Client: The target is a thioesterase family protein from Bacteroidota: MQRNRIQFTKPFQFEMQIPVRISDINYGGHVGNDSILSILHECRLNWLKQWNYTEMNAAGVGLIMADSAIQYRAEAFHGDILRAQLYVDEIGPMMFNIFYKLSAMRDAQPIDIVYARTCMVCFDYQQRTKTEIPVQLLEKLTK

The starting antibody Fv is: VH: QVQLVQSGAEVKKPGESVKVSCKASGYTFTLRSLHWVRQAPGQGLEWMGWILAYVNRTQYNEKFKGRVTITADKSTSTAYMELSSLRSEDTAVYYCARLSSTKTYWGQGTTVTVSS VL: DIQMTQSPSSLSASVGDRVTITCKASQNIYNTLAWYQQKPGKAPKLLISSASTLQSGVPSRFSGSGSGTDFTLTISSLQPEDFATYFCQQSDLYTYTFGQGTKVEIK

Consultant: Every structure and binding effect discussed here is computed rather than measured.

Client: Numbering each chain sequentially, is VH S33→L + VL T53→I + VL Y94→F favourable for binding?

Consultant: No, it is predicted to be very unfavourable, with no reliable pose. Originally, VH S33 in CDR-H1 rests against target P93, while VL Y94 in CDR-L3 hydrogen-bonds to target N97 and the E90 backbone. Leucine may crowd the proline, and phenylalanine lacks the hydroxyl. The start remains the baseline.

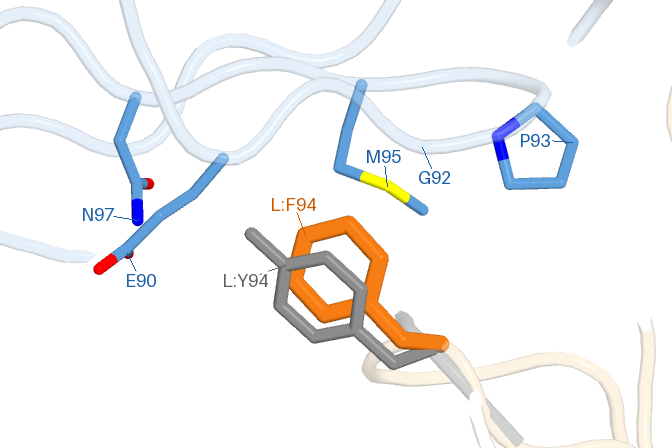
VL Y94→F is overlaid on the earlier pose near target E90 and N97, with the old side chain gray, the new orange and target residues blue. Each close-up shows one of several predicted models, with close polar atoms joined by dashes; a bond that most other predictions lack is treated as absent in the text.

Client: Should I expect VH S101→T + VH T102→F to boost binding?

Consultant: Yes, a boost is predicted, and this becomes the baseline. In CDR-H3, VH T101 keeps the bond to target K130's backbone. VH F102 lies against target Q127 and T129, where threonine only grazed Q127, plausibly burying more surface. VH S100 also gains a hydrogen bond to target E132.

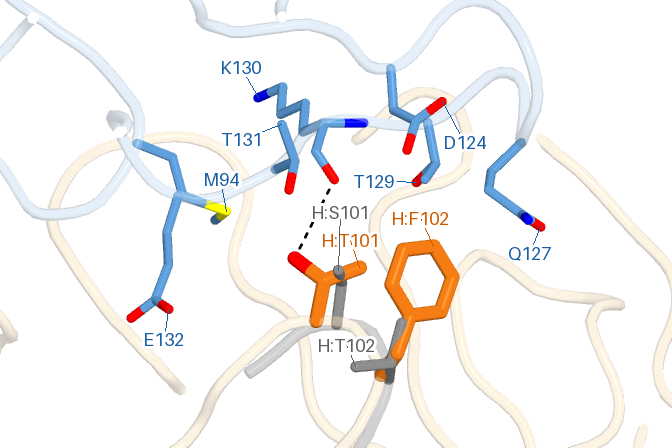
VH S101→T + VH T102→F appear beside target Q127, T129 and K130.

Client: Could VH S33→L + VH W50→H give a tighter hold?

Consultant: No, expect a far looser hold, with no dependable pose. VH W50 in CDR-H2 covers target G92 and P93 in the baseline. Smaller, more polar histidine may cover that loop poorly, though leucine is again a suspect.

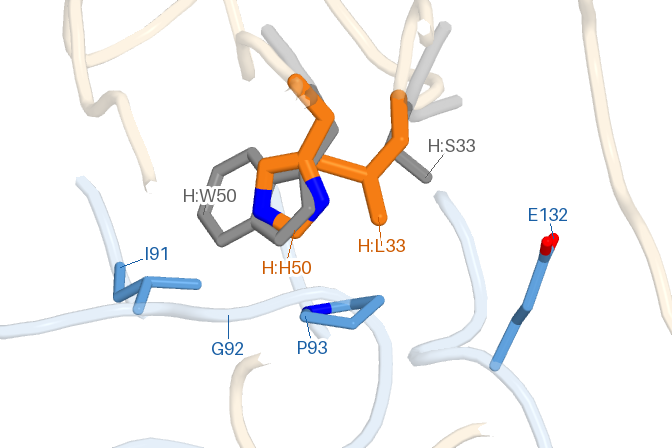
VH S33→L + VH W50→H appear near target G92 and P93.

Client: Is VH Y54→K + VL T32→S + VL T53→R a favourable change?

Consultant: It is predicted to be neutral, so the baseline stays. In CDR-H2, lysine keeps target T142 but loses tyrosine's packing against helix residues L138 and E139. VL S32 only brushes target K130, while VL R53 gains a hydrogen bond to target Q127, perhaps compensating.

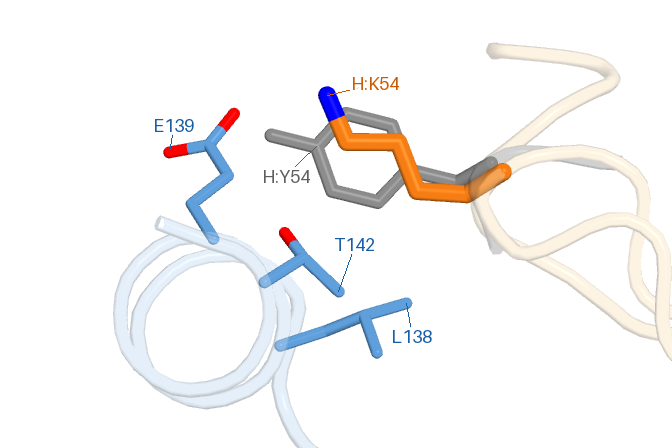
VH Y54→K faces target L138, E139 and T142.

Client: Should VH L52→R + VL T53→V + VL Y94→F boost binding?

Consultant: No, expect a steep decline, with no credible pose. VH L52 in CDR-H2 sits near target I91, G92 and L138, a nonpolar patch that may reject a charge. The VL Y94 hydroxyl disappears again too.

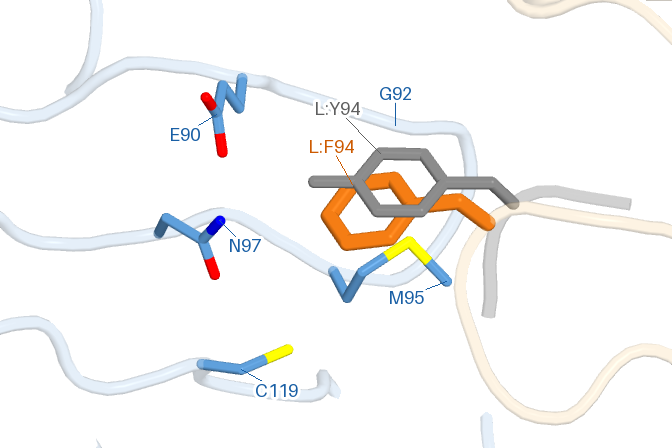
VL Y94→F appears beside target E90, M95 and N97.

Client: Could VH F102→L + VL S50→N + VL Y96→F tighten the hold?

Consultant: No, the modelled hold is looser. VH L102 loses the ring's contacts with target Q127 and T129, the likeliest cause, although VL D92's salt bridge to target K130 also goes. VL N50 still hydrogen-bonds to target T129, and VL F96 still meets target P93.

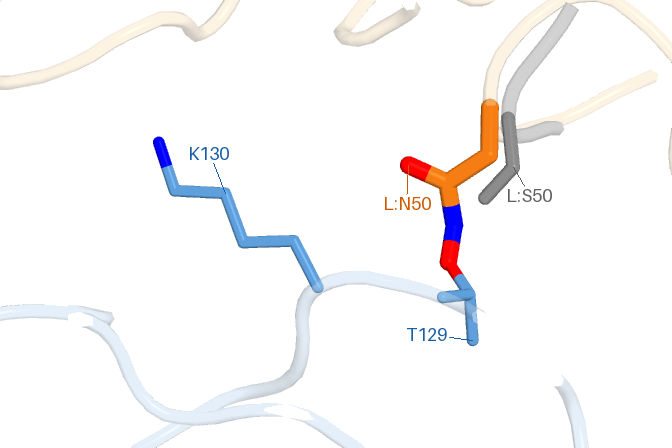
VL S50→N sits by target T129 and K130.

Client: Would VH S100→G + VL S50→F be favourable?

Consultant: No, the prediction is unfavourable. Both swaps remove a hydroxyl: glycine loses the hydrogen bond to target E132, and phenylalanine in CDR-L2 loses the one to target T129. The ring's packing against target T129 and K130 apparently cannot compensate.

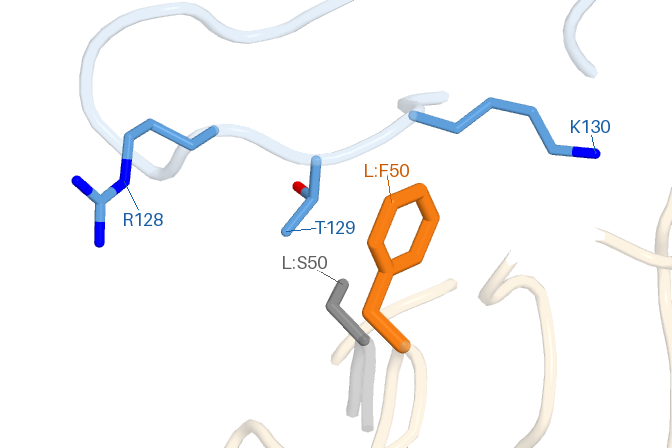
VL S50→F appears with target R128, T129 and K130.

Client: Should I expect a boost from VH V55→I + VH R57→K + VL S50→H?

Consultant: No, expect a large decline, with no trustworthy pose. In the baseline's CDR-H2, VH V55 and R57 both contact target I91, and the arginine bonds to its backbone. Even conservative swaps might disturb that fit, or histidine may suit target T129 poorly.

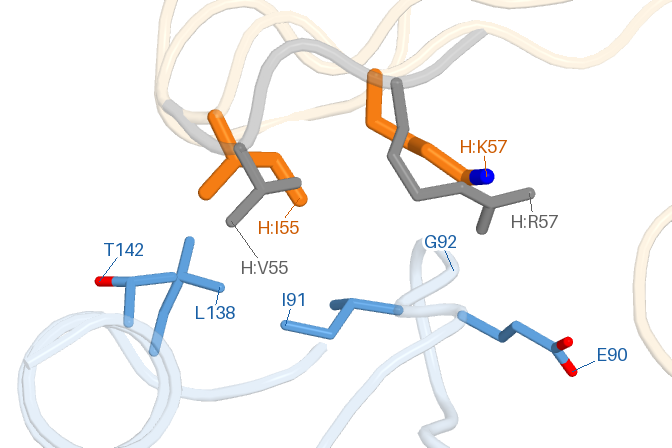
VH V55→I + VH R57→K lie near target E90 and I91.

Client: Could VL N31→D + VL S50→Y + VL D92→N hold the target more tightly?

Consultant: No, the predicted hold is far looser, and the pose uncertain. VL N92 lacks the charge that pairs with target K130. In CDR-L1, aspartate cannot donate a hydrogen bond to target R128's backbone as asparagine can. Either might matter, as might tyrosine's bulk.

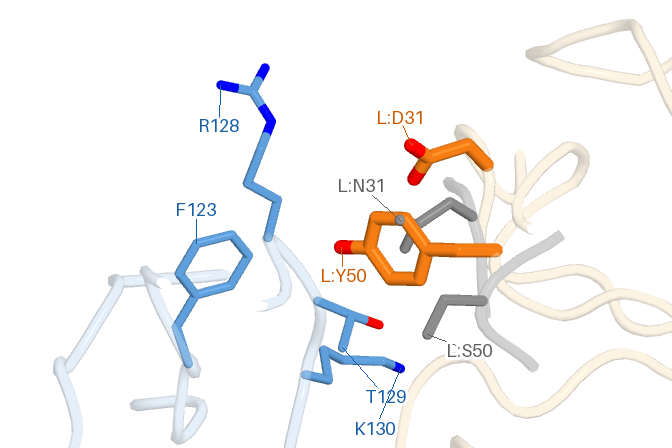
VL N31→D + VL S50→Y appear near target R128, T129 and K130.

Client: Is VH L31→Y + VL T32→S favourable?

Consultant: Yes, it is predicted to be favourable and becomes the baseline. In CDR-H1, tyrosine retains packing against target V135 and L138 and reaches E139, adding a hydrogen bond. VL S32 in CDR-L1 trades packing against target K130 for a hydrogen bond. Either swap could contribute.

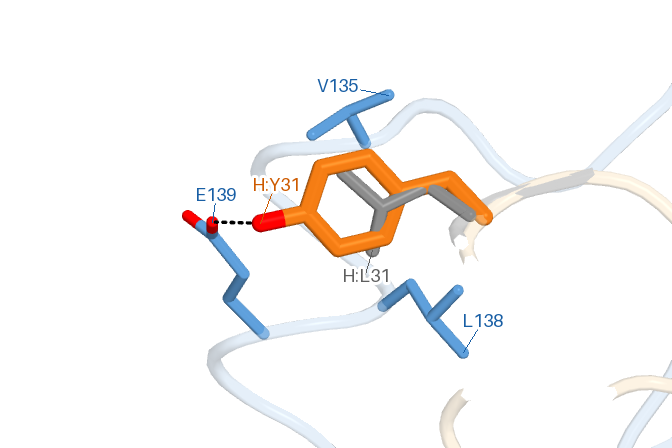
VH L31→Y faces target V135, L138 and E139.

Client: Should VH R57→M + VL Y94→K boost binding?

Consultant: No, expect little change, and the baseline stands. Methionine keeps contact with target E90 and I91 but loses the backbone bond. Lysine still lies against target M95 and replaces tyrosine's hydrogen bonds with a salt bridge to E90, possibly balancing the losses.

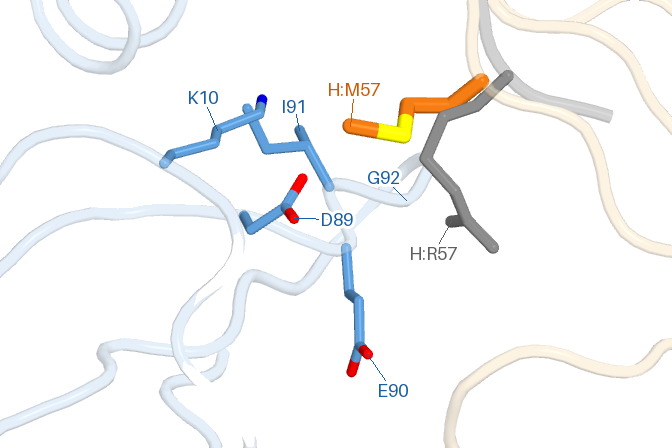
VH R57→M sits beside target D89, E90 and I91.

Client: Could VH R32→I + VH R57→P + VL S32→E tighten the hold?

Consultant: No, expect a much looser hold, with no settled pose. Isoleucine in CDR-H1 cannot reproduce arginine's salt bridge to target E132 or a side-chain bond to I133's backbone. Proline may distort CDR-H2, and glutamate may crowd target K130.

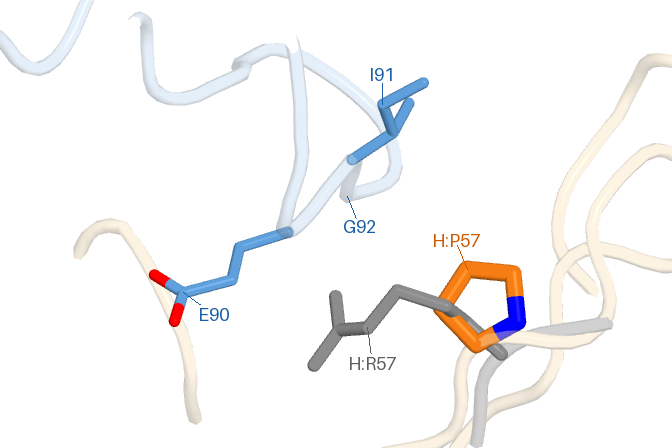
VH R57→P appears by target E90, I91 and G92.

Client: Does VL N31→T + VL S50→L favour binding?

Consultant: No, this trial is predicted to be unfavourable. Threonine loses the bond to target R128's backbone, and leucine touches target T129 without hydrogen bonding. This stretch of strand seems to want well-placed polar partners.

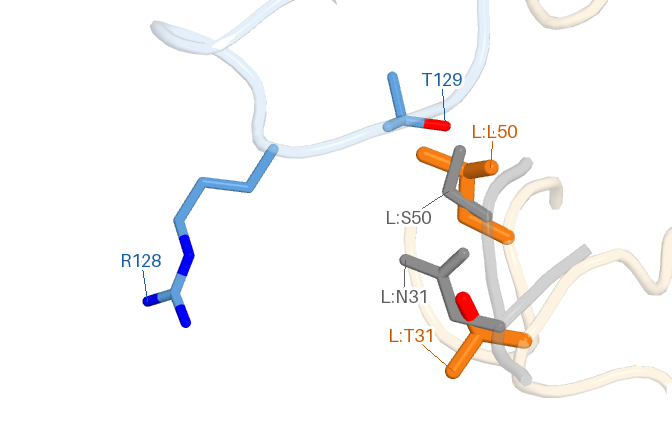
VL N31→T + VL S50→L face target R128 and T129.

Client: Should I expect VH S33→K + VL S32→Y + VL D92→E to boost binding?

Consultant: No, a sharp decline is predicted, with no convincing pose. All three side chains grow, which may overcrowd target P93 on the VH side and target K130 on the VL side.

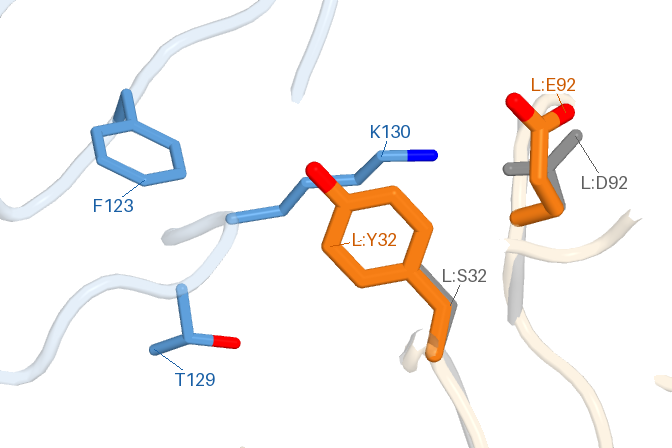
VL S32→Y + VL D92→E are overlaid on the earlier pose near target T129 and K130.

Client: Could VH Y31→N + VL S91→W + VL Y96→S give a firmer hold?

Consultant: No, the computed hold is looser. Asparagine keeps target V135 but loses L138 and E139, and VL S96 in CDR-L3 leaves target P93. Tryptophan gains packing against target M94, apparently too little to offset losing two rings.

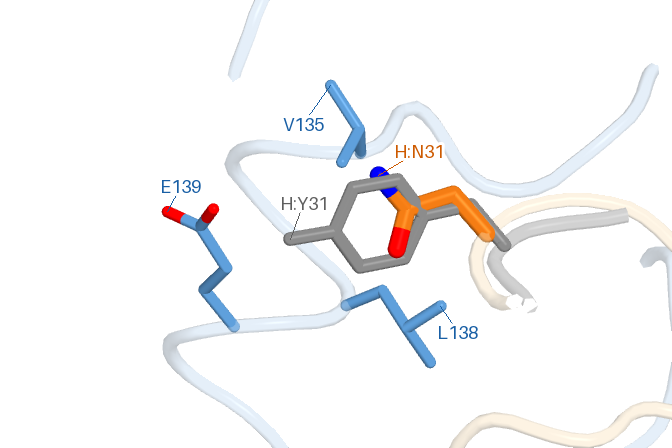
VH Y31→N appears with target V135, L138 and E139.

Client: Is VH S100→N + VL L93→R a favourable change?

Consultant: The prediction is neutral, so neither swap is kept. Asparagine preserves the bond to target E132. Arginine in CDR-L3 forms a salt bridge with target D67 and lies against M95 and C119, but VL N31 loses its bond to target R128, perhaps cancelling the gain.

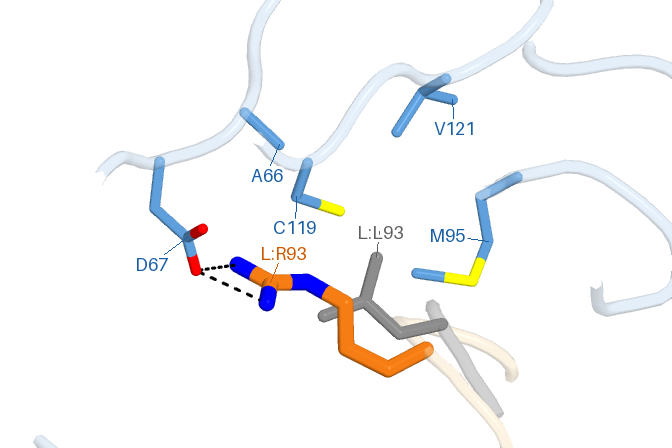
VL L93→R sits among target D67, M95 and C119.

Client: Should VH N56→D + VH S100→E + VL Y30→G boost binding?

Consultant: Yes, a boost is predicted, and all three swaps are kept. Neither VH position 56 nor VL position 30 makes steady target contact, before or after. VH E100 presses against target E132 despite their like charges, and VH R32 loses its salt bridge there. VH T101 gains hydrogen bonds to target E132, which may help, but the contacts do not fully explain the result.

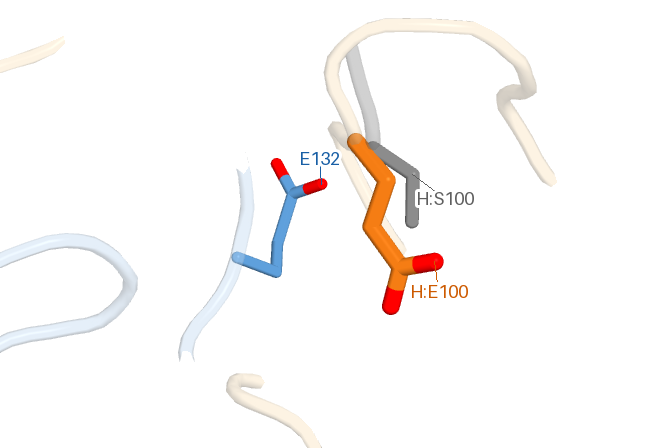
VH S100→E appears beside target E132.

Client: Which design is best overall?

Consultant: This last baseline, predicted to bind far better than the start. It carries VH L31→Y + N56→D + S100→E + S101→T + T102→F and VL Y30→G + T32→S: VH: QVQLVQSGAEVKKPGESVKVSCKASGYTFTYRSLHWVRQAPGQGLEWMGWILAYVDRTQYNEKFKGRVTITADKSTSTAYMELSSLRSEDTAVYYCARLETFKTYWGQGTTVTVSS VL: DIQMTQSPSSLSASVGDRVTITCKASQNIGNSLAWYQQKPGKAPKLLISSASTLQSGVPSRFSGSGSGTDFTLTISSLQPEDFATYFCQQSDLYTYTFGQGTKVEIK

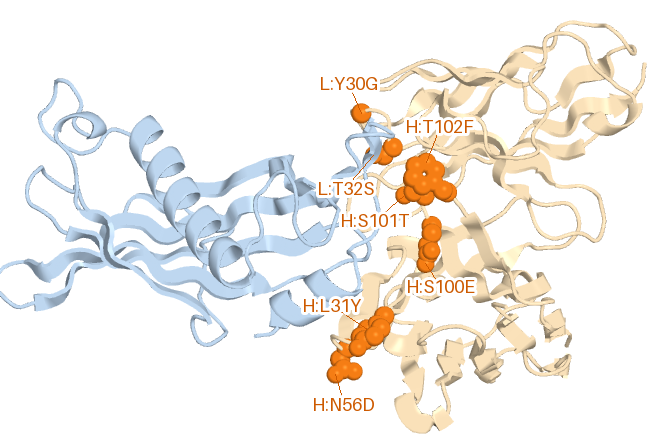
The final complex shows the target pale blue, the binder pale orange and the changed side chains as orange spheres.

Client: What does this target want from a binder?

Consultant: No swap is tested alone, so these are inferences. The predictions favour aromatic rings at VH 31 against the target's V135–E139 helix and at VH 102 against target Q127 and T129. Around target P93, they favour keeping small VH S33 alongside aromatic VH W50 and VL Y96.

Along target R128–E132, they favour compact polar partners: VL N31, S32 and S50, VH T101, and VL D92 for the charge on target K130. VH 100 accepts several polar side chains, and methionine at VH 57 is tolerated together with lysine at VL 94.

They argue against enlarging VH S33 or VL S50, removing the rings at VH 31 or 102, or leaving VL 94 without a polar tip.